# Fitting a nanobody to the strands of YabP

How can a binder hold a surface made largely of β-strands, where oily side chains lie among polar and charged ones? It must cover the former without leaving the latter short of partners. That is the problem this site on the Bacillota sporulation protein YabP poses for a nanobody. All structures and binding outcomes here are computed, not measured.

Target: MQEILHSLTIEQQKSITVTGIESVASFSESQIALSLAGSNVKLYVTGSGLKITGFSKTSGTFTATGSVSGVRYGGKSLKAKLFK

Starting nanobody: QVQLVESGGGVVQPGRSLRLSCAASGSVSRIVIMGWYRQAPGKQRELVASILVAADLTNYADSVKGRFTISRDNSKNTMYLQMNSLKPEDTAVYYCYAQVPPSPDPSKPGAIDYWGQGTQVTVSS

A model of the two together, with the target as the first chain:
């Protein structure tokens, strides 16, 4: 099984770039949830005025701007639990 | 460049419905997010509903969930907002919104946010 890497870059608390994602699970101006490739864990970005500026399913890349206040890993895919 | 033109606003009684339309033209293939914002007098502009185009993923403000539905017709480059069970607190100017990636050419800096002219929705008894 091939390891799938992800990376996270936040510049000046104003922009965020994430690689190695599978999808955007949810988004709003205050929180964005990203599903990481090869994982049942989500990456949550919190802040204010968050605007998605790019998303590519093909390259697994995501970009956004806004005031970034926090990042956390958490949550589990509910579908994965239901279909064991 | 992207141009957005709204239509469908008007005056309606509480509990009734309206459907807003937003026609997009220009570089529409670059659009990442389309959505609706609204602004009531004396208040800040707030998100109503949006769609992340590549994922076909929708987001709604809590105050409109279950009452409003955002949708798109790709063949006409048109987005819609179906507003059901309208309340007086929905009274506002509604703006169509689109966001594109930043320009890769630094000699041609372009806006990443595009807004329509706004359409008034008034809900009064």
């Amino acid at each position: 099984m091939q390891e799938i890497l992800h990376s996270l870059t936040i510049e000046q608390q104003k922009s965020i770039t994430v690689t190695g994602i599978e999808s955007v699970a949810s988004f709003s101006e205050s929180q964005i949830a990203l599903s990481l490739a090869g994982s049942n864990v989500k990456l949550y970005v919190t802040g204010s005025g968050l605007k998605i500026t790019g998303f590519s399913k093909t390259s697994g890349t995501f970009t956004a701007t806004g005031s970034v206040s926090g990042v956390r890993y958490g949550g589990k895919s509910l579908k994965a639990k239901l279909f064991k | 460049q992207v141009q957005l033109v709204e239509s469908g606003g008007g005056v309606v009684q509480p509990g009734r419905s309206l459907r807003l339309s937003c026609a997009a033209s220009g570089s529409v293939s670059r659009i990442v997010i389309m959505g609706w914002y609204r602004q009531a007098p004396g208040k800040q502009r707030e998100l109503v509903a949006s769609i992340l185009v590549a994922a076909d993923l929708t987001n709604y403000a809590d105050s409109v969930k279950g009452r409003f539905t955002i949708s798109r017709d790709n063949s006409k480059n048109t987005m819609y907002l179906q507003m059901n069970s309208l309340k007086p607190e929905d009274t506002a100017v509604y703006y169509c919104y689109a966001q594109v990636p930043p320009s890769p050419d630094p000699s041609k800096p372009g806006a990443i946010d595009y807004w329509g002219q706004g359409t008034q929705v008034t809900v009064s008894s």

Numbering is sequential along each chain, not by an antibody scheme. Each design is compared with the best so far, called the reference, which changes only where stated.

## 1. Ser50→Ala

The binder's Ser50, in CDR2, rests against target Phe27. Does Ser50→Ala make a better binder?

Prediction: No, a worse one. The model finds no reliable placement for the complex. Only a hydroxyl is removed, so that group may help shape the surface meeting the ring.

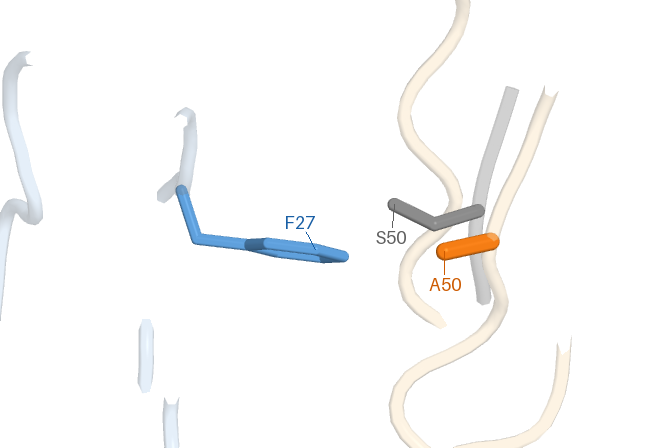
Ser50→Ala beside target Phe27, with the old side chain gray, the new one orange and target residues blue. Here and below, any dashes link polar atoms that lie close in one sampled model; the description keeps to bonds found in a majority of the models.

## 2. Pro102→Ala

Pro102, in the binder's CDR3, grazes target Thr53. Would Pro102→Ala strengthen the grip?

Prediction: No, binding stays roughly where it was. Alanine makes no lasting contact. Binder Ala55 now meets target Phe55, and binder Pro109 meets target Ser15, without net benefit.

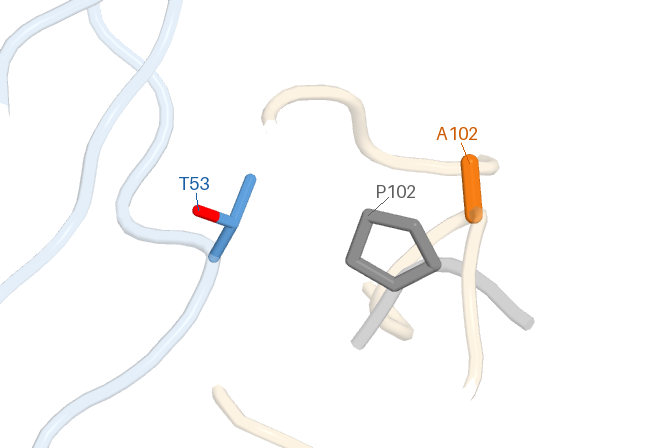
Pro102→Ala with target Thr53.

## 3. Ile51→Val

The binder's Ile51, in CDR2, only brushes target Phe27. Is the Ile51→Val variant stronger or weaker than the reference?

Prediction: Neither; it binds equivalently. Valine brushes the same ring, suggesting that the missing carbon contributes little.

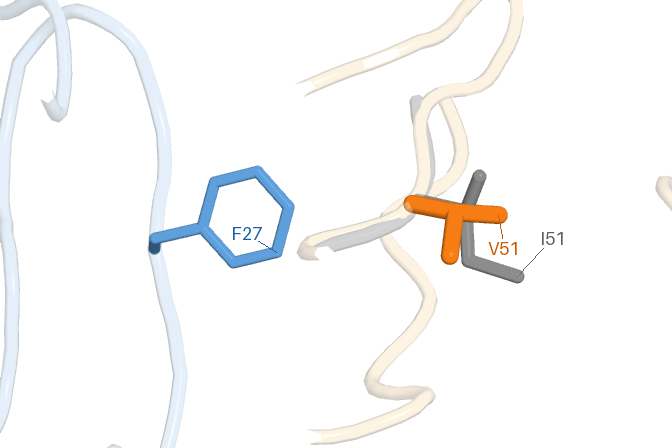
Ile51→Val with target Phe27.

## 4. Ile33→Val

In CDR1, binder Ile33 lies against target Phe27 and Ile52. Is it true that Ile33→Val would leave binding unaffected?

Prediction: No, binding would rise, and this design becomes the reference. Valine keeps only a light touch on target Ile52. Reduced contact does not explain a gain, though a smaller side chain may let its neighbours settle better.

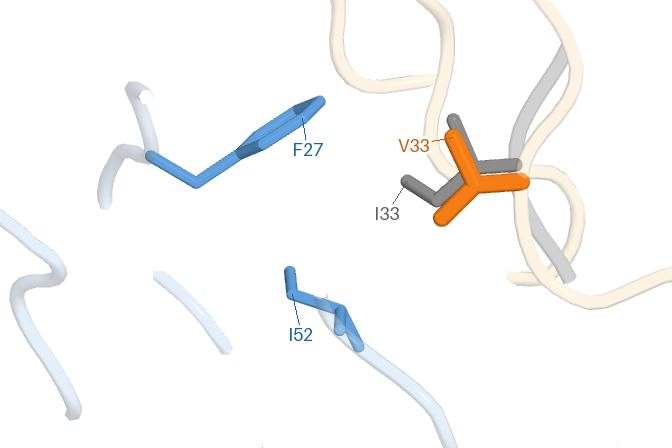
Ile33→Val with target Phe27 and Ile52.

## 5. Leu52→Ile

The binder's Leu52, in CDR2, nestles among target Val24, Phe27, Ile52 and Phe55. Which word suits binding after Leu52→Ile: stronger or weaker?

Prediction: Weaker, by far, with no dependable binding arrangement. Isoleucine is just as oily but branches nearer the backbone, so shape probably matters in this hydrophobic cluster.

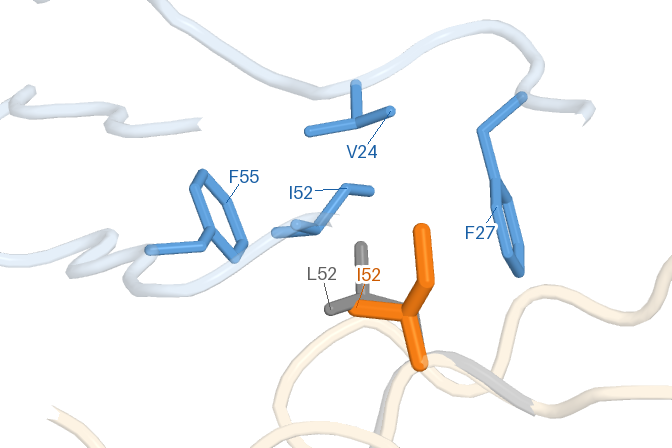
Leu52→Ile, overlaid on the earlier pose, with target Val24, Phe27, Ile52 and Phe55.

## 6. Ile51→Val

With Val33 in place, binder Ile51 still skims target Phe27. What verdict does Ile51→Val earn in this setting?

Prediction: Neutral; binding is flat. Valine again skims the ring, as befits a position at the margin of the interface.

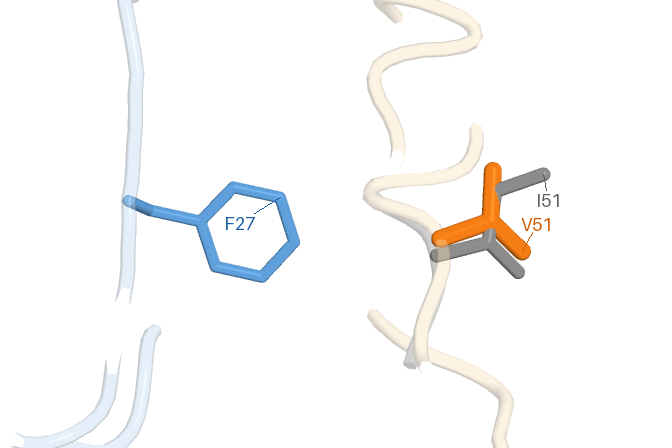
Ile51→Val with target Phe27.

## 7. Leu57→Arg

Binder Leu57, in CDR2, covers target Val24, Ala25, Ser26 and Phe27. Does Leu57→Arg improve the binder?

Prediction: No, it makes a much worse one, whose position on the target is uncertain. A long, charged side chain is probably costly to bury against this uncharged stretch.

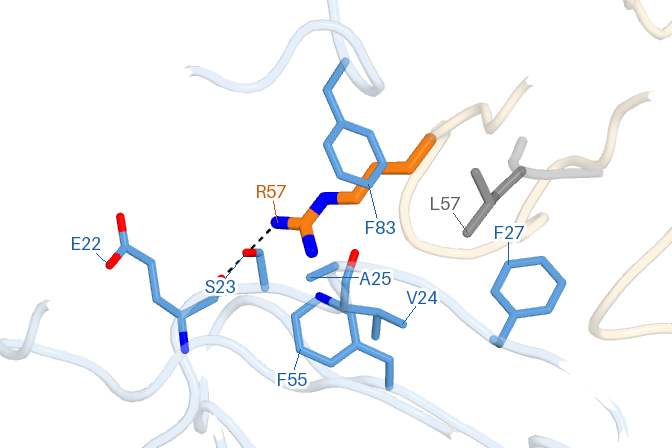
Leu57→Arg with nearby target residues, including Val24, Ala25 and Phe27.

## 8. Tyr97→Arg

At the base of CDR3, binder Tyr97 makes glancing contact with target Lys51. Would Tyr97→Arg tighten the hold?

Prediction: No, it weakens it. Arginine brings positive charge close to the lysine. Binder Gln99 gains a hydrogen bond to the backbone of target Ile52, but repulsion may outweigh it.

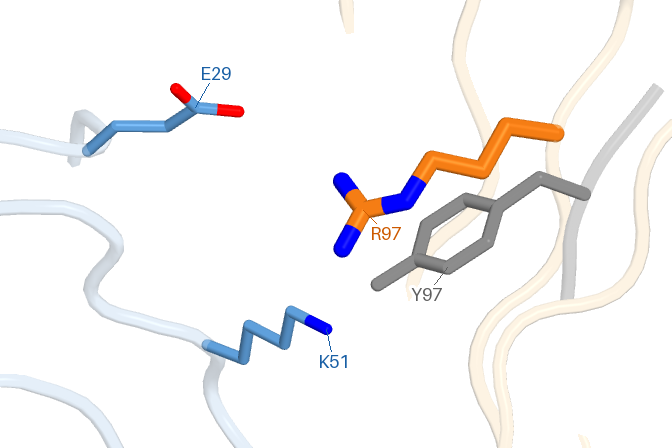
Tyr97→Arg with target Glu29 and Lys51.

## 9. Ala55→Leu

The binder's Ala55, in CDR2, just reaches target Phe55. Which describes the Ala55→Leu variant: a stronger binder or a weaker one?

Prediction: A stronger binder, and the new reference. Leucine settles against target Val24 and Phe55, probably shielding hydrophobic surface that alanine is too short to cover.

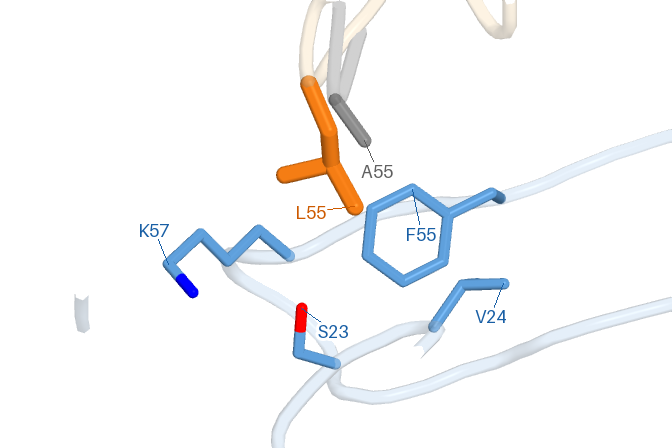
Ala55→Leu with target Ser23, Val24, Phe55 and Lys57.

## 10. Ser50→Asn

Binder Ser50 still sits against target Phe27. Would Ser50→Asn leave binding untouched?

Prediction: No, binding would drop sharply, and no convincing complex emerges. Asparagine is polar but bulkier. Since alanine also loses ground, the position seems to need both serine's small size and its hydroxyl.

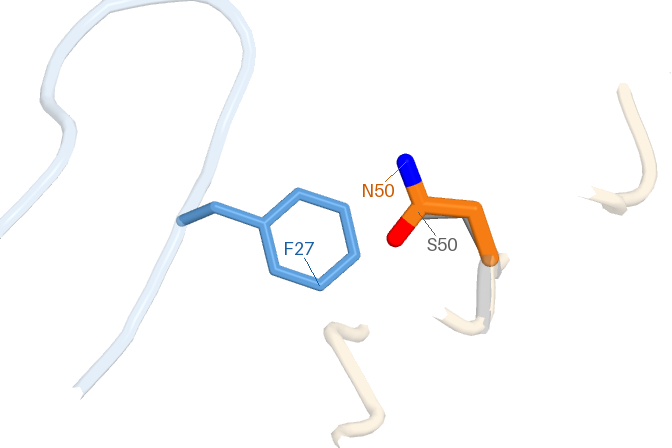
Ser50→Asn, overlaid on the earlier pose, with target Phe27.

## 11. Leu55→His

The binder's Leu55 leans on target Val24 and Phe55. Is binding stronger or weaker after Leu55→His?

Prediction: Much weaker. The model cannot place the binder with any assurance. Histidine's flat, polar ring is probably a poor substitute for leucine on this oily patch.

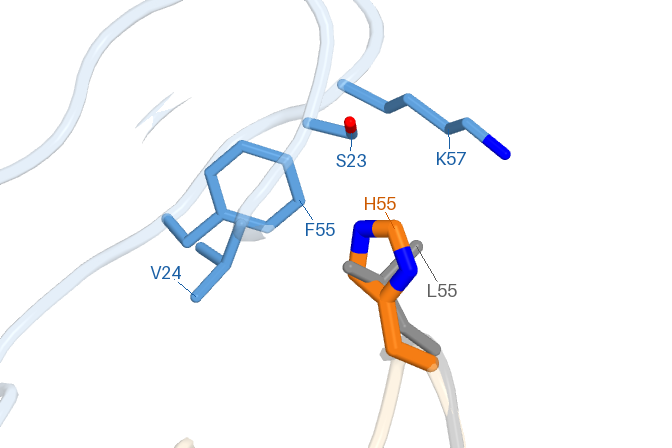
Leu55→His with target Ser23, Val24, Phe55 and Lys57.

## 12. Gln99→Arg

In CDR3, binder Gln99 lies against target Lys51. What verdict would you give Gln99→Arg?

Prediction: Favourable; binding goes up, and this becomes the reference. Arginine lies along target Lys51 and Thr53 and hydrogen-bonds to the backbone of target Ile52, while binder Ala111 also reaches Thr53.

There are costs. Like charges sit close together, and binder Asp113 loses its salt bridge to target Lys51. Binder Tyr37 loses its hydrogen bond to target Glu29, and binder Val32 its contact with target Ile52. The new fit along the strand apparently more than compensates.

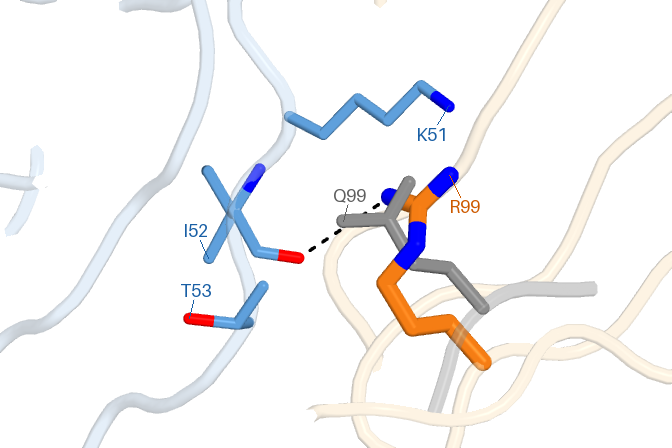
Gln99→Arg with target Lys51, Ile52 and Thr53.

## 13. Val28→Thr

Binder Val28, in CDR1, has no consistent contact with the target. Does Val28→Thr make a better binder?

Prediction: No, it is no different. Threonine also stays clear, so its hydroxyl presumably has little to affect.

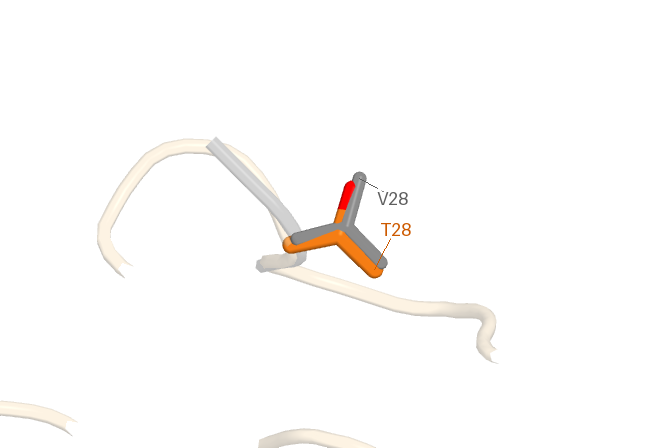
Val28→Thr, with no target residue near enough to draw.

## 14. Leu55→Pro

Binder Leu55 remains against target Val24 and Phe55. Would Leu55→Pro strengthen the grip?

Prediction: No, it weakens it greatly. Proline makes no sustained contact, and binder Ala54 loses target Phe55 too. Proline lacks leucine's reach, and its constrained backbone may reshape the loop.

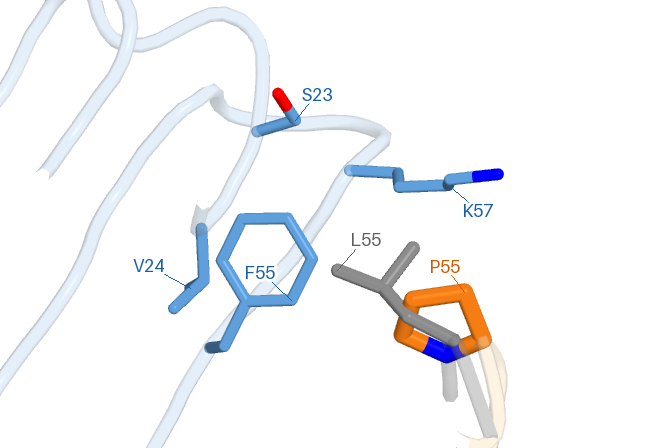
Leu55→Pro with target Ser23, Val24, Phe55 and Lys57.

## 15. Lys108→Arg

The binder's Lys108, in CDR3, has no regular partner on the target. Is the Lys108→Arg variant stronger or weaker?

Prediction: Neither; it binds equivalently. Arginine keeps the charge and likewise finds no partner.

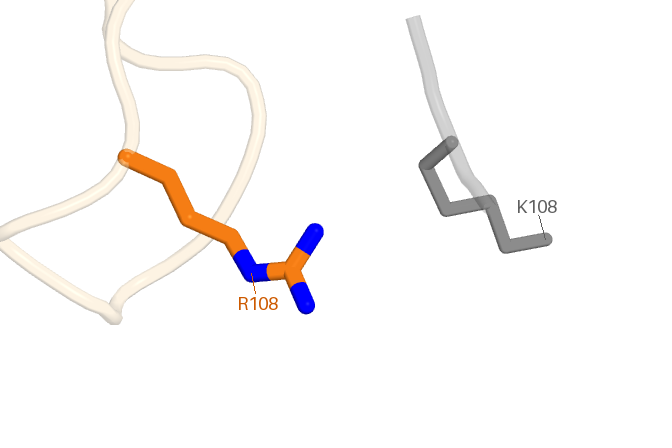
Lys108→Arg, with the earlier binder overlaid on the new pose and no target residue near enough to draw.

## 16. Asp113→Phe

Binder Asp113, in CDR3, has no persistent target contact now that Arg99 is present. Is it true that Asp113→Phe would leave binding unaffected?

Prediction: No, binding would fall steeply, with no trustworthy docking. Direct contacts do not explain this. The aspartate may support the loop or offset the positive charge around binder Arg99 and target Lys51.

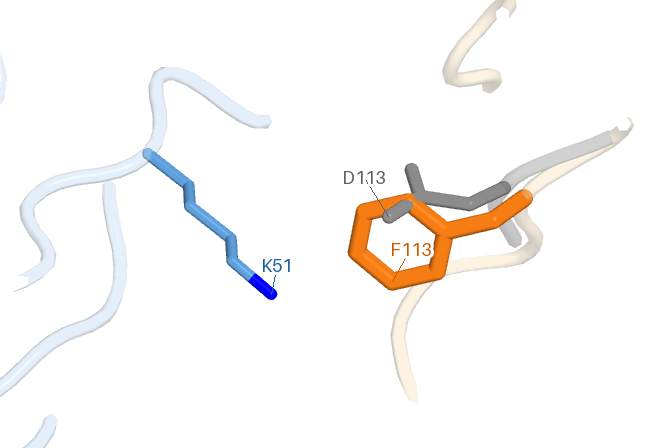
Asp113→Phe, overlaid on the earlier pose, with target Lys51.

## 17. Pro102→Glu

Binder Pro102 lightly touches target Thr53. Pick the word for binding after Pro102→Glu: stronger or weaker?

Prediction: Stronger, and this design becomes the reference. Glutamate itself makes no stable contact, but further along CDR3, Pro106 meets target Thr61, Pro109 meets target Ser15, and Ser107 forms a backbone hydrogen bond with target Thr17. The loop probably settles differently. Alanine here is neutral in an earlier setting, so removing proline may not be the whole explanation.

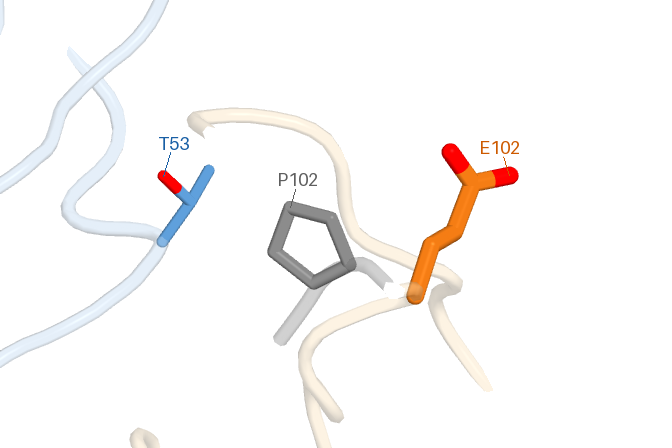
Pro102→Glu with target Thr53.

## 18. Lys108→Arg

With Glu102 present, binder Lys108 grazes target Thr63. What is the verdict on Lys108→Arg now?

Prediction: Neutral; binding is flat. Arginine grazes the same threonine, a contact probably too marginal to distinguish the two side chains.

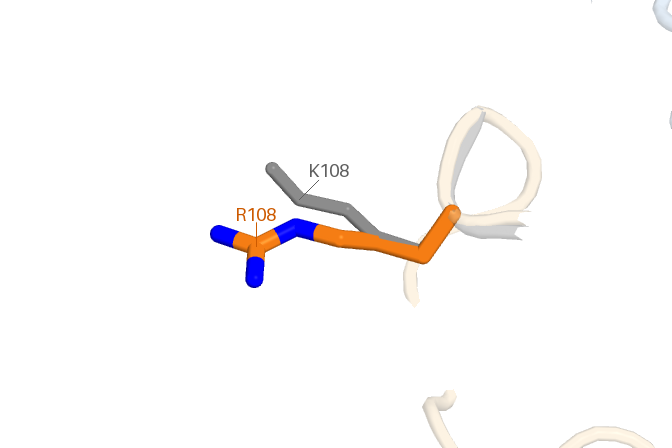
Lys108→Arg, with no target residue near enough to draw.

## What the target wants

The best design is number 17, carrying Ile33→Val/Ala55→Leu/Gln99→Arg/Pro102→Glu. It is predicted to bind far better than the starting nanobody, with a confidently modelled interface.

Final nanobody: QVQLVESGGGVVQPGRSLRLSCAASGSVSRIVVMGWYRQAPGKQRELVASILVALDLTNYADSVKGRFTISRDNSKNTMYLQMNSLKPEDTAVYYCYARVPESPDPSKPGAIDYWGQGTQVTVSS

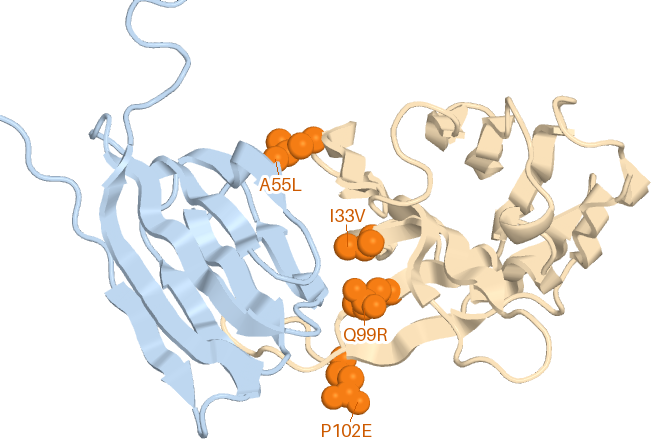
The final complex, with the target pale blue, the binder pale orange and side chains changed from the start as orange spheres.

The predictions favour a closely fitted hydrophobic cover over target Val24, Phe27, Ile52 and Phe55. The binder supplies it with leucines at 52, 55 and 57, flanked by a compact valine at 33 and a small, hydroxyl-bearing serine at 50. Different branching at 52, arginine at 57, histidine or proline at 55, and alanine or asparagine at 50 are all disfavoured.

Along target Lys51 to Thr53, the predictions favour binder Arg99, which can lie against the strand and hydrogen-bond to its backbone. The same charge at binder position 97 is one to avoid, so placement appears decisive. In the rest of CDR3, they favour keeping Asp113 over a bulky aromatic, and Glu102, with which the loop reaches target Ser15, Thr17 and Thr61. Conservative mutations at binder positions 28, 51 and 108 are expected to change little.